Client: The target is 5-formyltetrahydrofolate cyclo-ligase from Cyclobacteriaceae: MDKEALRLAYRKRRRELSREQIRDFSAEMTAQFLEYLKSHQEIRHIHLFLPIDRFHEVDTFPLFYTLQEKGYFLYTSQVNKTADQLETLDISGIRGFESGDWGIPVPIDAKKCAPDSIQMVLIPLLAFDVKGFRIGYGKGYYDKFLAGLDQCTMKVGLSFFLPERTIPTEPHDIPLDLCIVPGQIFHFNT

The starting design is an 89-residue minibinder: MVEELLKEMAEELKEELKNVKDLDIYVYTDKDNKLYVELIASENQAIVINAYDDDDGIGGIDEITEEQKKKLKELVKKYQKKIEEVVSQ

Predicted structure:
Amino acid sequence: MDKEALRLAYRKRRRELSREQIRDFSAEMTAQFLEYLKSHQEIRHIHLFLPIDRFHEVDTFPLFYTLQEKGYFLYTSQVNKTADQLETLDISGIRGFESGDWGIPVPIDAKKCAPDSIQMVLIPLLAFDVKGFRIGYGKGYYDKFLAGLDQCTMKVGLSFFLPERTIPTEPHDIPLDLCIVPGQIFHFNT
Amino acid sequence: MVEELLKEMAEELKEELKNVKDLDIYVYTDKDNKLYVELIASENQAIVINAYDDDDGIGGIDEITEEQKKKLKELVKKYQKKIEEVVSQ
């Protein structure tokens, strides 16, 4: 199955999740991620995507607020259309989010920053495979972003669904280090 | 039959929205045969629409005009009705 066919299939699968399922699965994955961090106390600088509700994405807001309360340094991205790339925002101390166009969360009073301190990135995806390769939304922003980070930066997926056996890959695709699914964590290259 | 209607709709959308550079178009039904259209221009410029949910209405893509959004709503309702006719046969 080619990448576009997989994107369509997984958009349909996500659409079919109820709001209750998204909430419950996201809460479970949040708890799994927090438990993982207890064993990795050196990680204090975490970049995370903000969910777009109408795409039925993993709800990362409970995770964000929990990490903020625990004093983590937190980052997210926004698209810089002029530069055609992601730019990094420091969201550690923000008061909250407001709705932007079509419900995109906009962090209130976030400041642009360099991504140099990021130790871990939570990466949005539609699907992944048993080798840690992922299919994103198809615009390539995260692959470009990840390519500019330290190779030691940990790449973490959050997925409602189990992995594919294999997905199509390209030479410059950057695999995940692990992916959290409700009830399970997949580690790659162990 | 339903897959033929989805292909037909995707082609019509591609022509209607040809002014939008690098637009990805996804047209599908859920398990209840509700039609969804997802239009993706960038990570944060996208539209998700179906015939029934006002709350999941038109999002935002800068290059898509208000007139085009109105046509999108009309097309979604048109094809939803066609899908329902095919399924009821």

What does the site look like?

Consultant: It is largely basic and aromatic. A target helix presents Leu8, Arg11, Lys12 and Arg15 to the binder's first two strands, which carry Tyr26, Tyr28, Tyr36 and Glu38. Target loop residues Arg54 and Phe55 meet the third strand, and other target loops hold Trp102 and Lys139. Every structure and outcome here is a computed prediction rather than a measurement.

Client: What does A46G/I61Y do?

Consultant: It is predicted to strengthen binding. On the binder's third strand, Ala46 rests against target Phe55, whereas Gly46 makes a backbone hydrogen bond to target Arg54. In a binder loop, Tyr61 reaches target Trp102, where Ile61 has no lasting contact. Either a more adaptable backbone or the aromatic pairing could help. This candidate becomes the current lead.

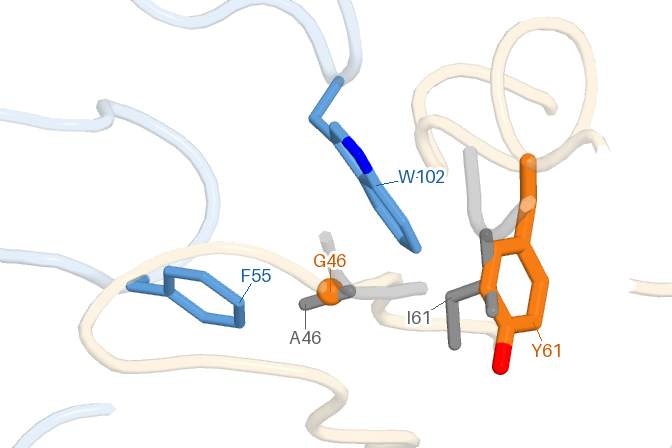
A46G/I61Y beside target Phe55 and Trp102, with old side chains gray, new ones orange and target residues blue. The close-ups each come from a single predicted structure, whose polar contacts are dashed; some don't hold up in repeat predictions, and the text doesn't count them.

Client: How about D22Y/Y36E?

Consultant: It ranks far worse than the current lead and cannot be placed reliably on the target. In the lead, binder Asp22 hydrogen-bonds through its backbone to target Lys139, and binder Tyr36 lies against target Arg15. Glutamate might seem a natural partner for arginine, but without a dependable structure neither swap can be singled out.

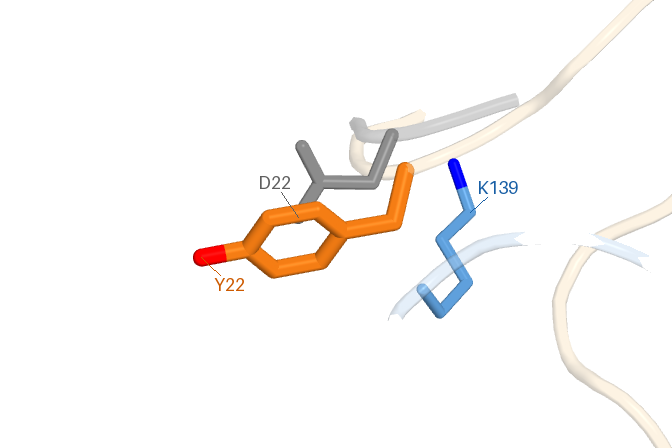
D22Y with target Lys139.

Client: And E43P/D56E?

Consultant: Predicted affinity is about unchanged, so the lead stays. Binder loop residue Glu43 contacts target Tyr137, Tyr141 and Tyr142, while proline keeps only Tyr141. Binder Glu56 gives up a marginal contact with target Arg54. The contacts don't explain why these losses cost so little.

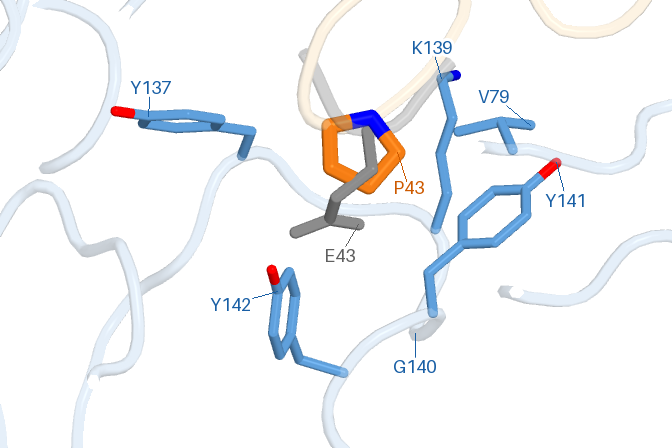
E43P among target Val79, Tyr137, Tyr141 and Tyr142.

Client: What happens with Y36W/D62K?

Consultant: This candidate scores above the current lead and replaces it. On the binder's second strand, Trp36 lies against target Arg15 as tyrosine does, and its broader ring may suit the flat, charged end of arginine better. Binder Lys62 only grazes target Asp101, though its share cannot be separated.

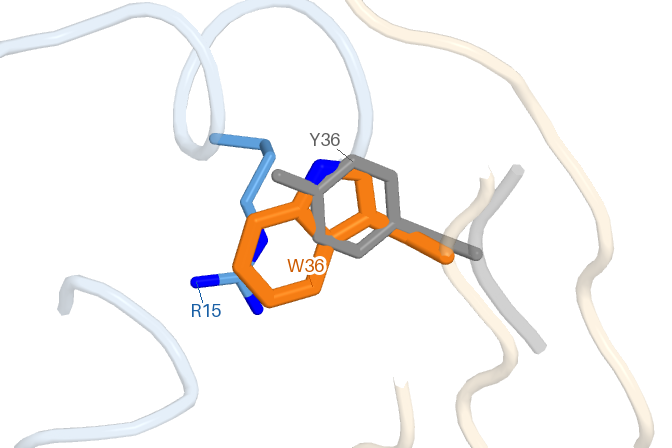
Y36W with target Arg15.

Client: Does L23M/Q45M change anything?

Consultant: It ranks about level, and neither swap is kept. Binder position 23 stays at the fringe of target Lys139. On the third strand, Met45 adds target Val79 and Lys81 to glutamine's contacts with Trp102 and Ile104, so touching more residues need not improve a design.

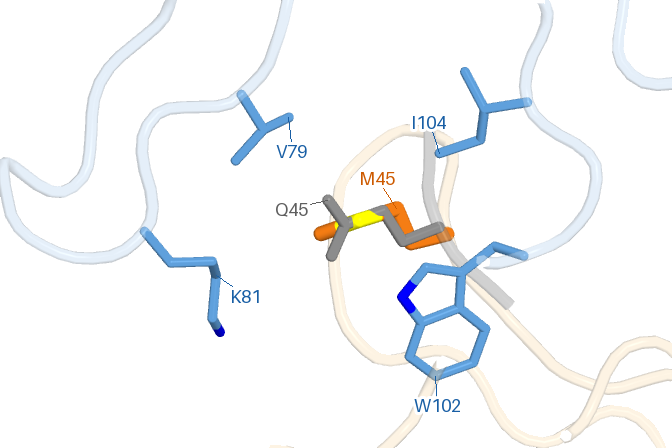
Q45M with target Val79, Lys81, Trp102 and Ile104.

Client: How does V48A/E84D fare?

Consultant: Predicted affinity increases, making this the current lead. On the third strand, Ala48 keeps valine's contacts with target Arg54 and Phe55 and adds a backbone hydrogen bond to Arg54. Binder Asn44 also picks up target Arg11 and Phe55. A smaller side chain may let the strand settle closer. Asp84, on a binder helix, has no stable target contact.

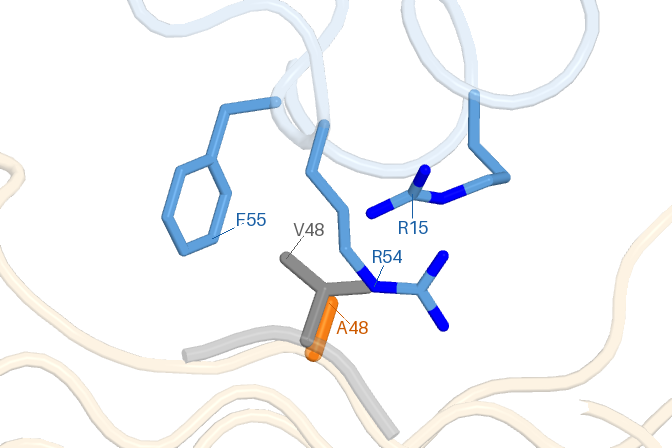
V48A with target Arg15, Arg54 and Phe55.

Client: What about A48Q/E63D?

Consultant: It is predicted to weaken binding greatly. Binder Gln48 reaches target Arg15 but loses the backbone bond to Arg54, and binder Asn44 lets go of target Arg11 and Phe55. Shortening binder Glu63 also removes a salt bridge to target Lys81. Crowding or the lost charge pair could be responsible.

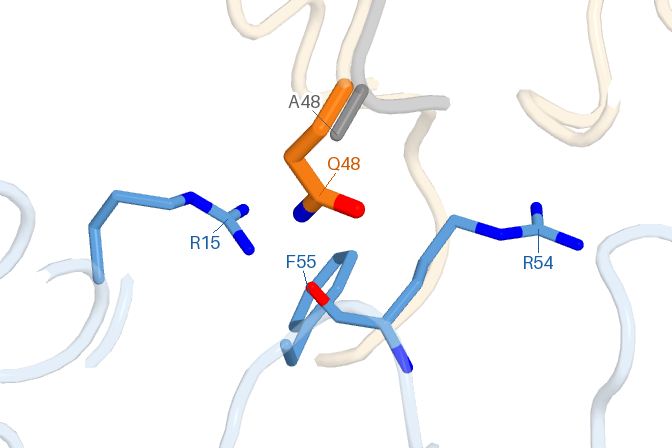
A48Q with target Arg15, Arg54 and Phe55.

Client: And K31R/E63D?

Consultant: It scores about the same as the lead, which stands. In a binder loop, Arg31 adds a salt bridge and a hydrogen bond to lysine's contacts with target Glu16. The bridge to target Lys81 disappears again. Unless these effects cancel, that bridge matters little, which points to Gln48 as the previous candidate's problem.

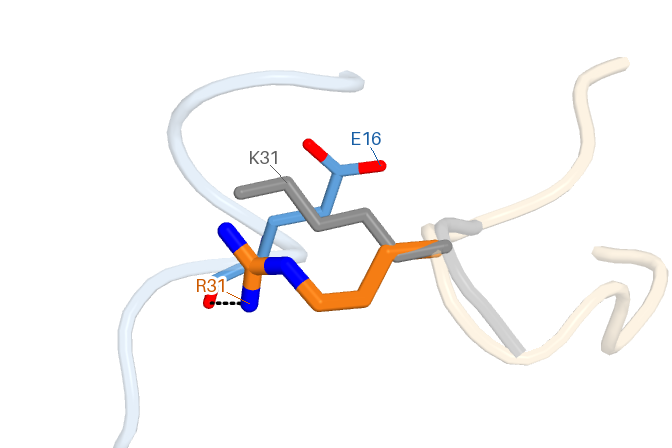
K31R with target Glu16.

Client: Where does K31F/D55E land?

Consultant: It ranks worse. Binder Phe31 retains the backbone bond and packing with target Glu16, while binder Glu55 loses only a faint contact with target Arg54. Removing a positive charge beside Glu16 may hurt, but the contacts offer no clear cause.

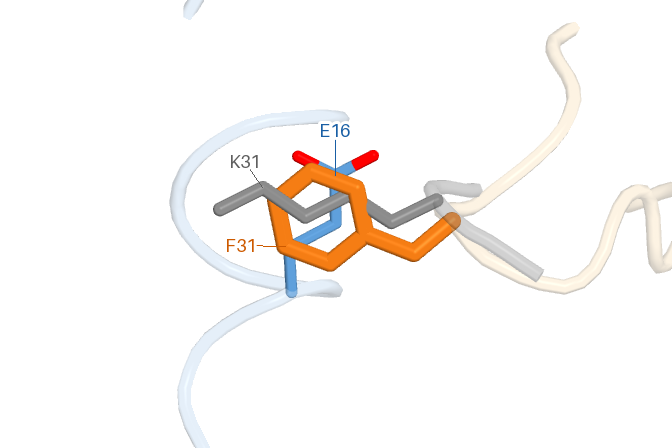
K31F with target Glu16.

Client: What is the effect of Y28F/E43D?

Consultant: Predicted affinity decreases sharply. On the first strand, Phe28 still nestles among target Leu8, Arg11, Lys12 and Arg15, but without the hydroxyl its hydrogen bond to Arg15 is gone. The shorter binder Asp43 keeps target Tyr141 while losing Val79 and Tyr142. Both swaps may contribute.

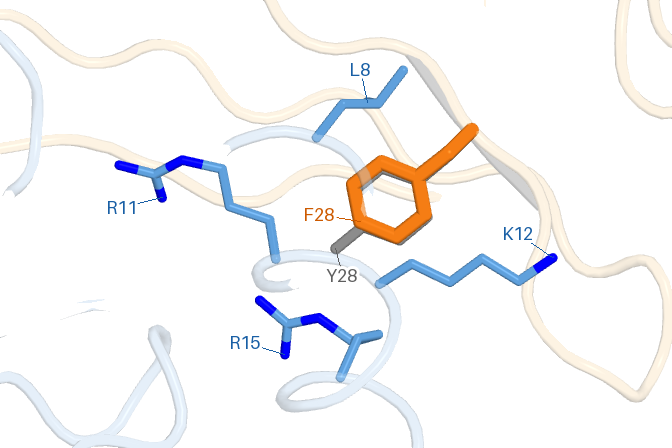
Y28F with target Leu8, Arg11, Lys12 and Arg15.

Client: How about Y26V/W36Q?

Consultant: It scores far below the current lead, and its position on the target is uncertain. In the lead, binder Tyr26 hydrogen-bonds to target Glu4 and lies along Arg7, Leu8 and Arg11, while binder Trp36 covers target Arg15. Removing both aromatics plausibly strips away much of the support for that helix.

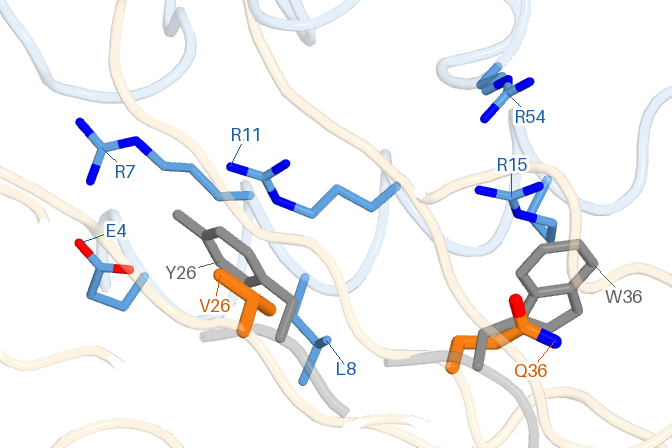
Y26V/W36Q with target Glu4, Arg7, Leu8, Arg11 and Arg15.

Client: What comes of W36Y/A41K?

Consultant: The candidate ranks much worse. Binder Tyr36 still meets target Arg15. On the same strand, Lys41 reaches target Trp102, whereas alanine just brushes target Lys139. Binder Ala48 and Asn44 lose their hydrogen bonds to target Arg54 and Arg11. The smaller ring, or a long cation entering a basic site, may shift the fit.

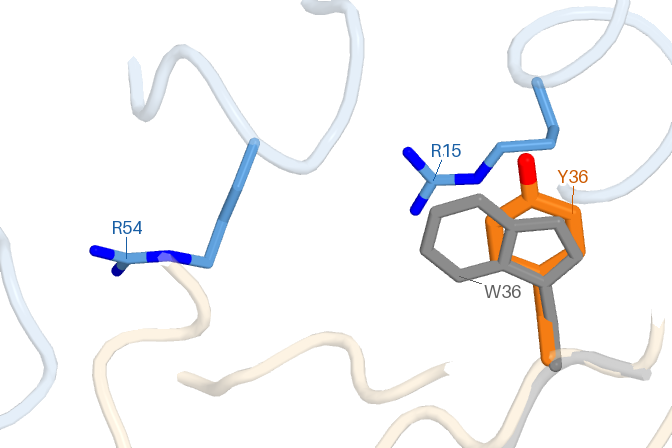
W36Y with target Arg15 and Arg54.

Client: And A48Q/D56Q?

Consultant: Binding is predicted to weaken substantially. Binder Gln48 hydrogen-bonds to target Arg15 and the backbone of Arg54, but leaves Phe55. Binder position 56 remains peripheral, while binder Asp53 loses its salt bridge to target Arg54. Binder Asn44 again releases target Arg11 and Phe55, suggesting that bulk at 48 disturbs more than new bonds repay.

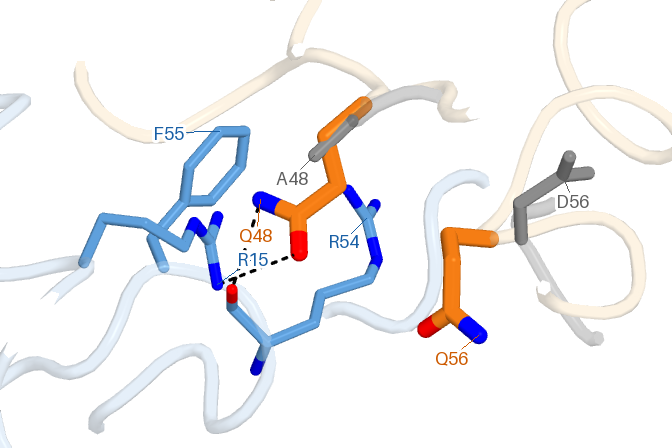
A48Q/D56Q with target Arg15, Arg54 and Phe55.

Client: What does W36M/I47Y give?

Consultant: A large decrease in predicted affinity, with no trustworthy bound arrangement. Methionine removes the binder's ring over target Arg15, and tyrosine may be too big where binder Ile47 meets target Trp102. Either explanation is tentative.

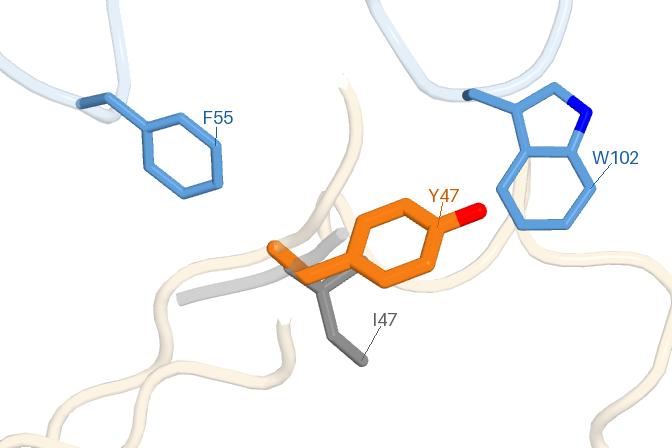
I47Y with target Phe55 and Trp102.

Client: How does Y28F/S42N compare?

Consultant: It scores below the current lead. Binder Phe28 again keeps its packing but lacks the hydrogen bond to target Arg15. Binder Asn42 presses on target Val79, which serine only skims, while binder Ala48 and Asp53 lose their polar links to target Arg54. Both Phe28 candidates suggest the hydroxyl matters, though neither isolates it.

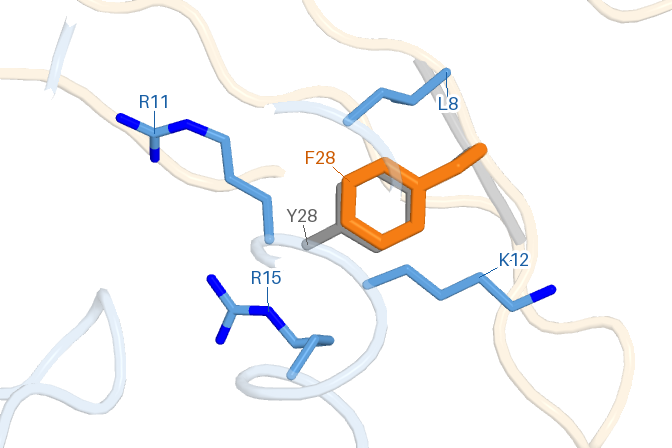
Y28F beside target Leu8, Arg11, Lys12 and Arg15.

Client: Which design comes out best overall?

Consultant: The one carrying Y36W/A46G/V48A/I61Y/D62K/E84D, which ranks far better than the start and has a confidently predicted interface: MVEELLKEMAEELKEELKNVKDLDIYVYTDKDNKLWVELIASENQGIAINAYDDDDGIGGYKEITEEQKKKLKELVKKYQKKIDEVVSQ

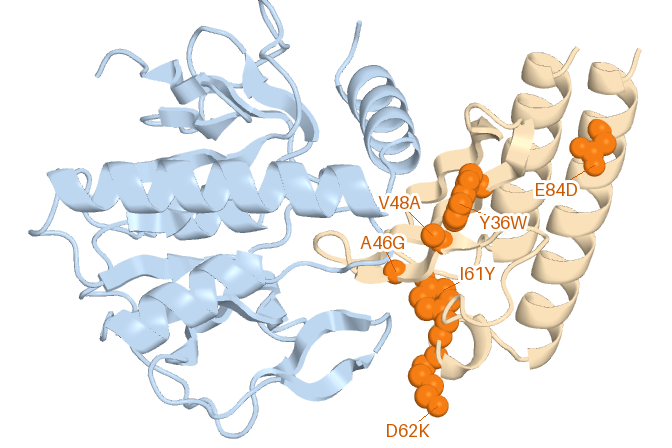
The final complex, with the target pale blue, the binder pale orange and side chains that differ from the start as orange spheres.

Client: So what does this target want from a binder?

Consultant: The predictions favor aromatic side chains along the target's basic helix: binder Tyr26 and Tyr28, both hydrogen-bonding, and Trp36 over target Arg15. Acidic binder residues complement the charge, with Glu38 pairing with target Arg11 and Arg15, Asp24 with target Lys139, and Asp53 with target Arg54.

Near target Arg54 and Phe55, they favor small residues, binder Gly46 and Ala48. Binder Ile47 and Tyr61 offer hydrophobic surface to target Trp102, and binder Glu43 and Asn44 reach the target's tyrosines.

They disfavor glutamine at binder position 48, non-aromatic residues at 36 and removal of the Tyr28 hydroxyl, while extra contacts at 31 and 45 bring no evident gain. Because the swaps come in pairs, these preferences remain inferences.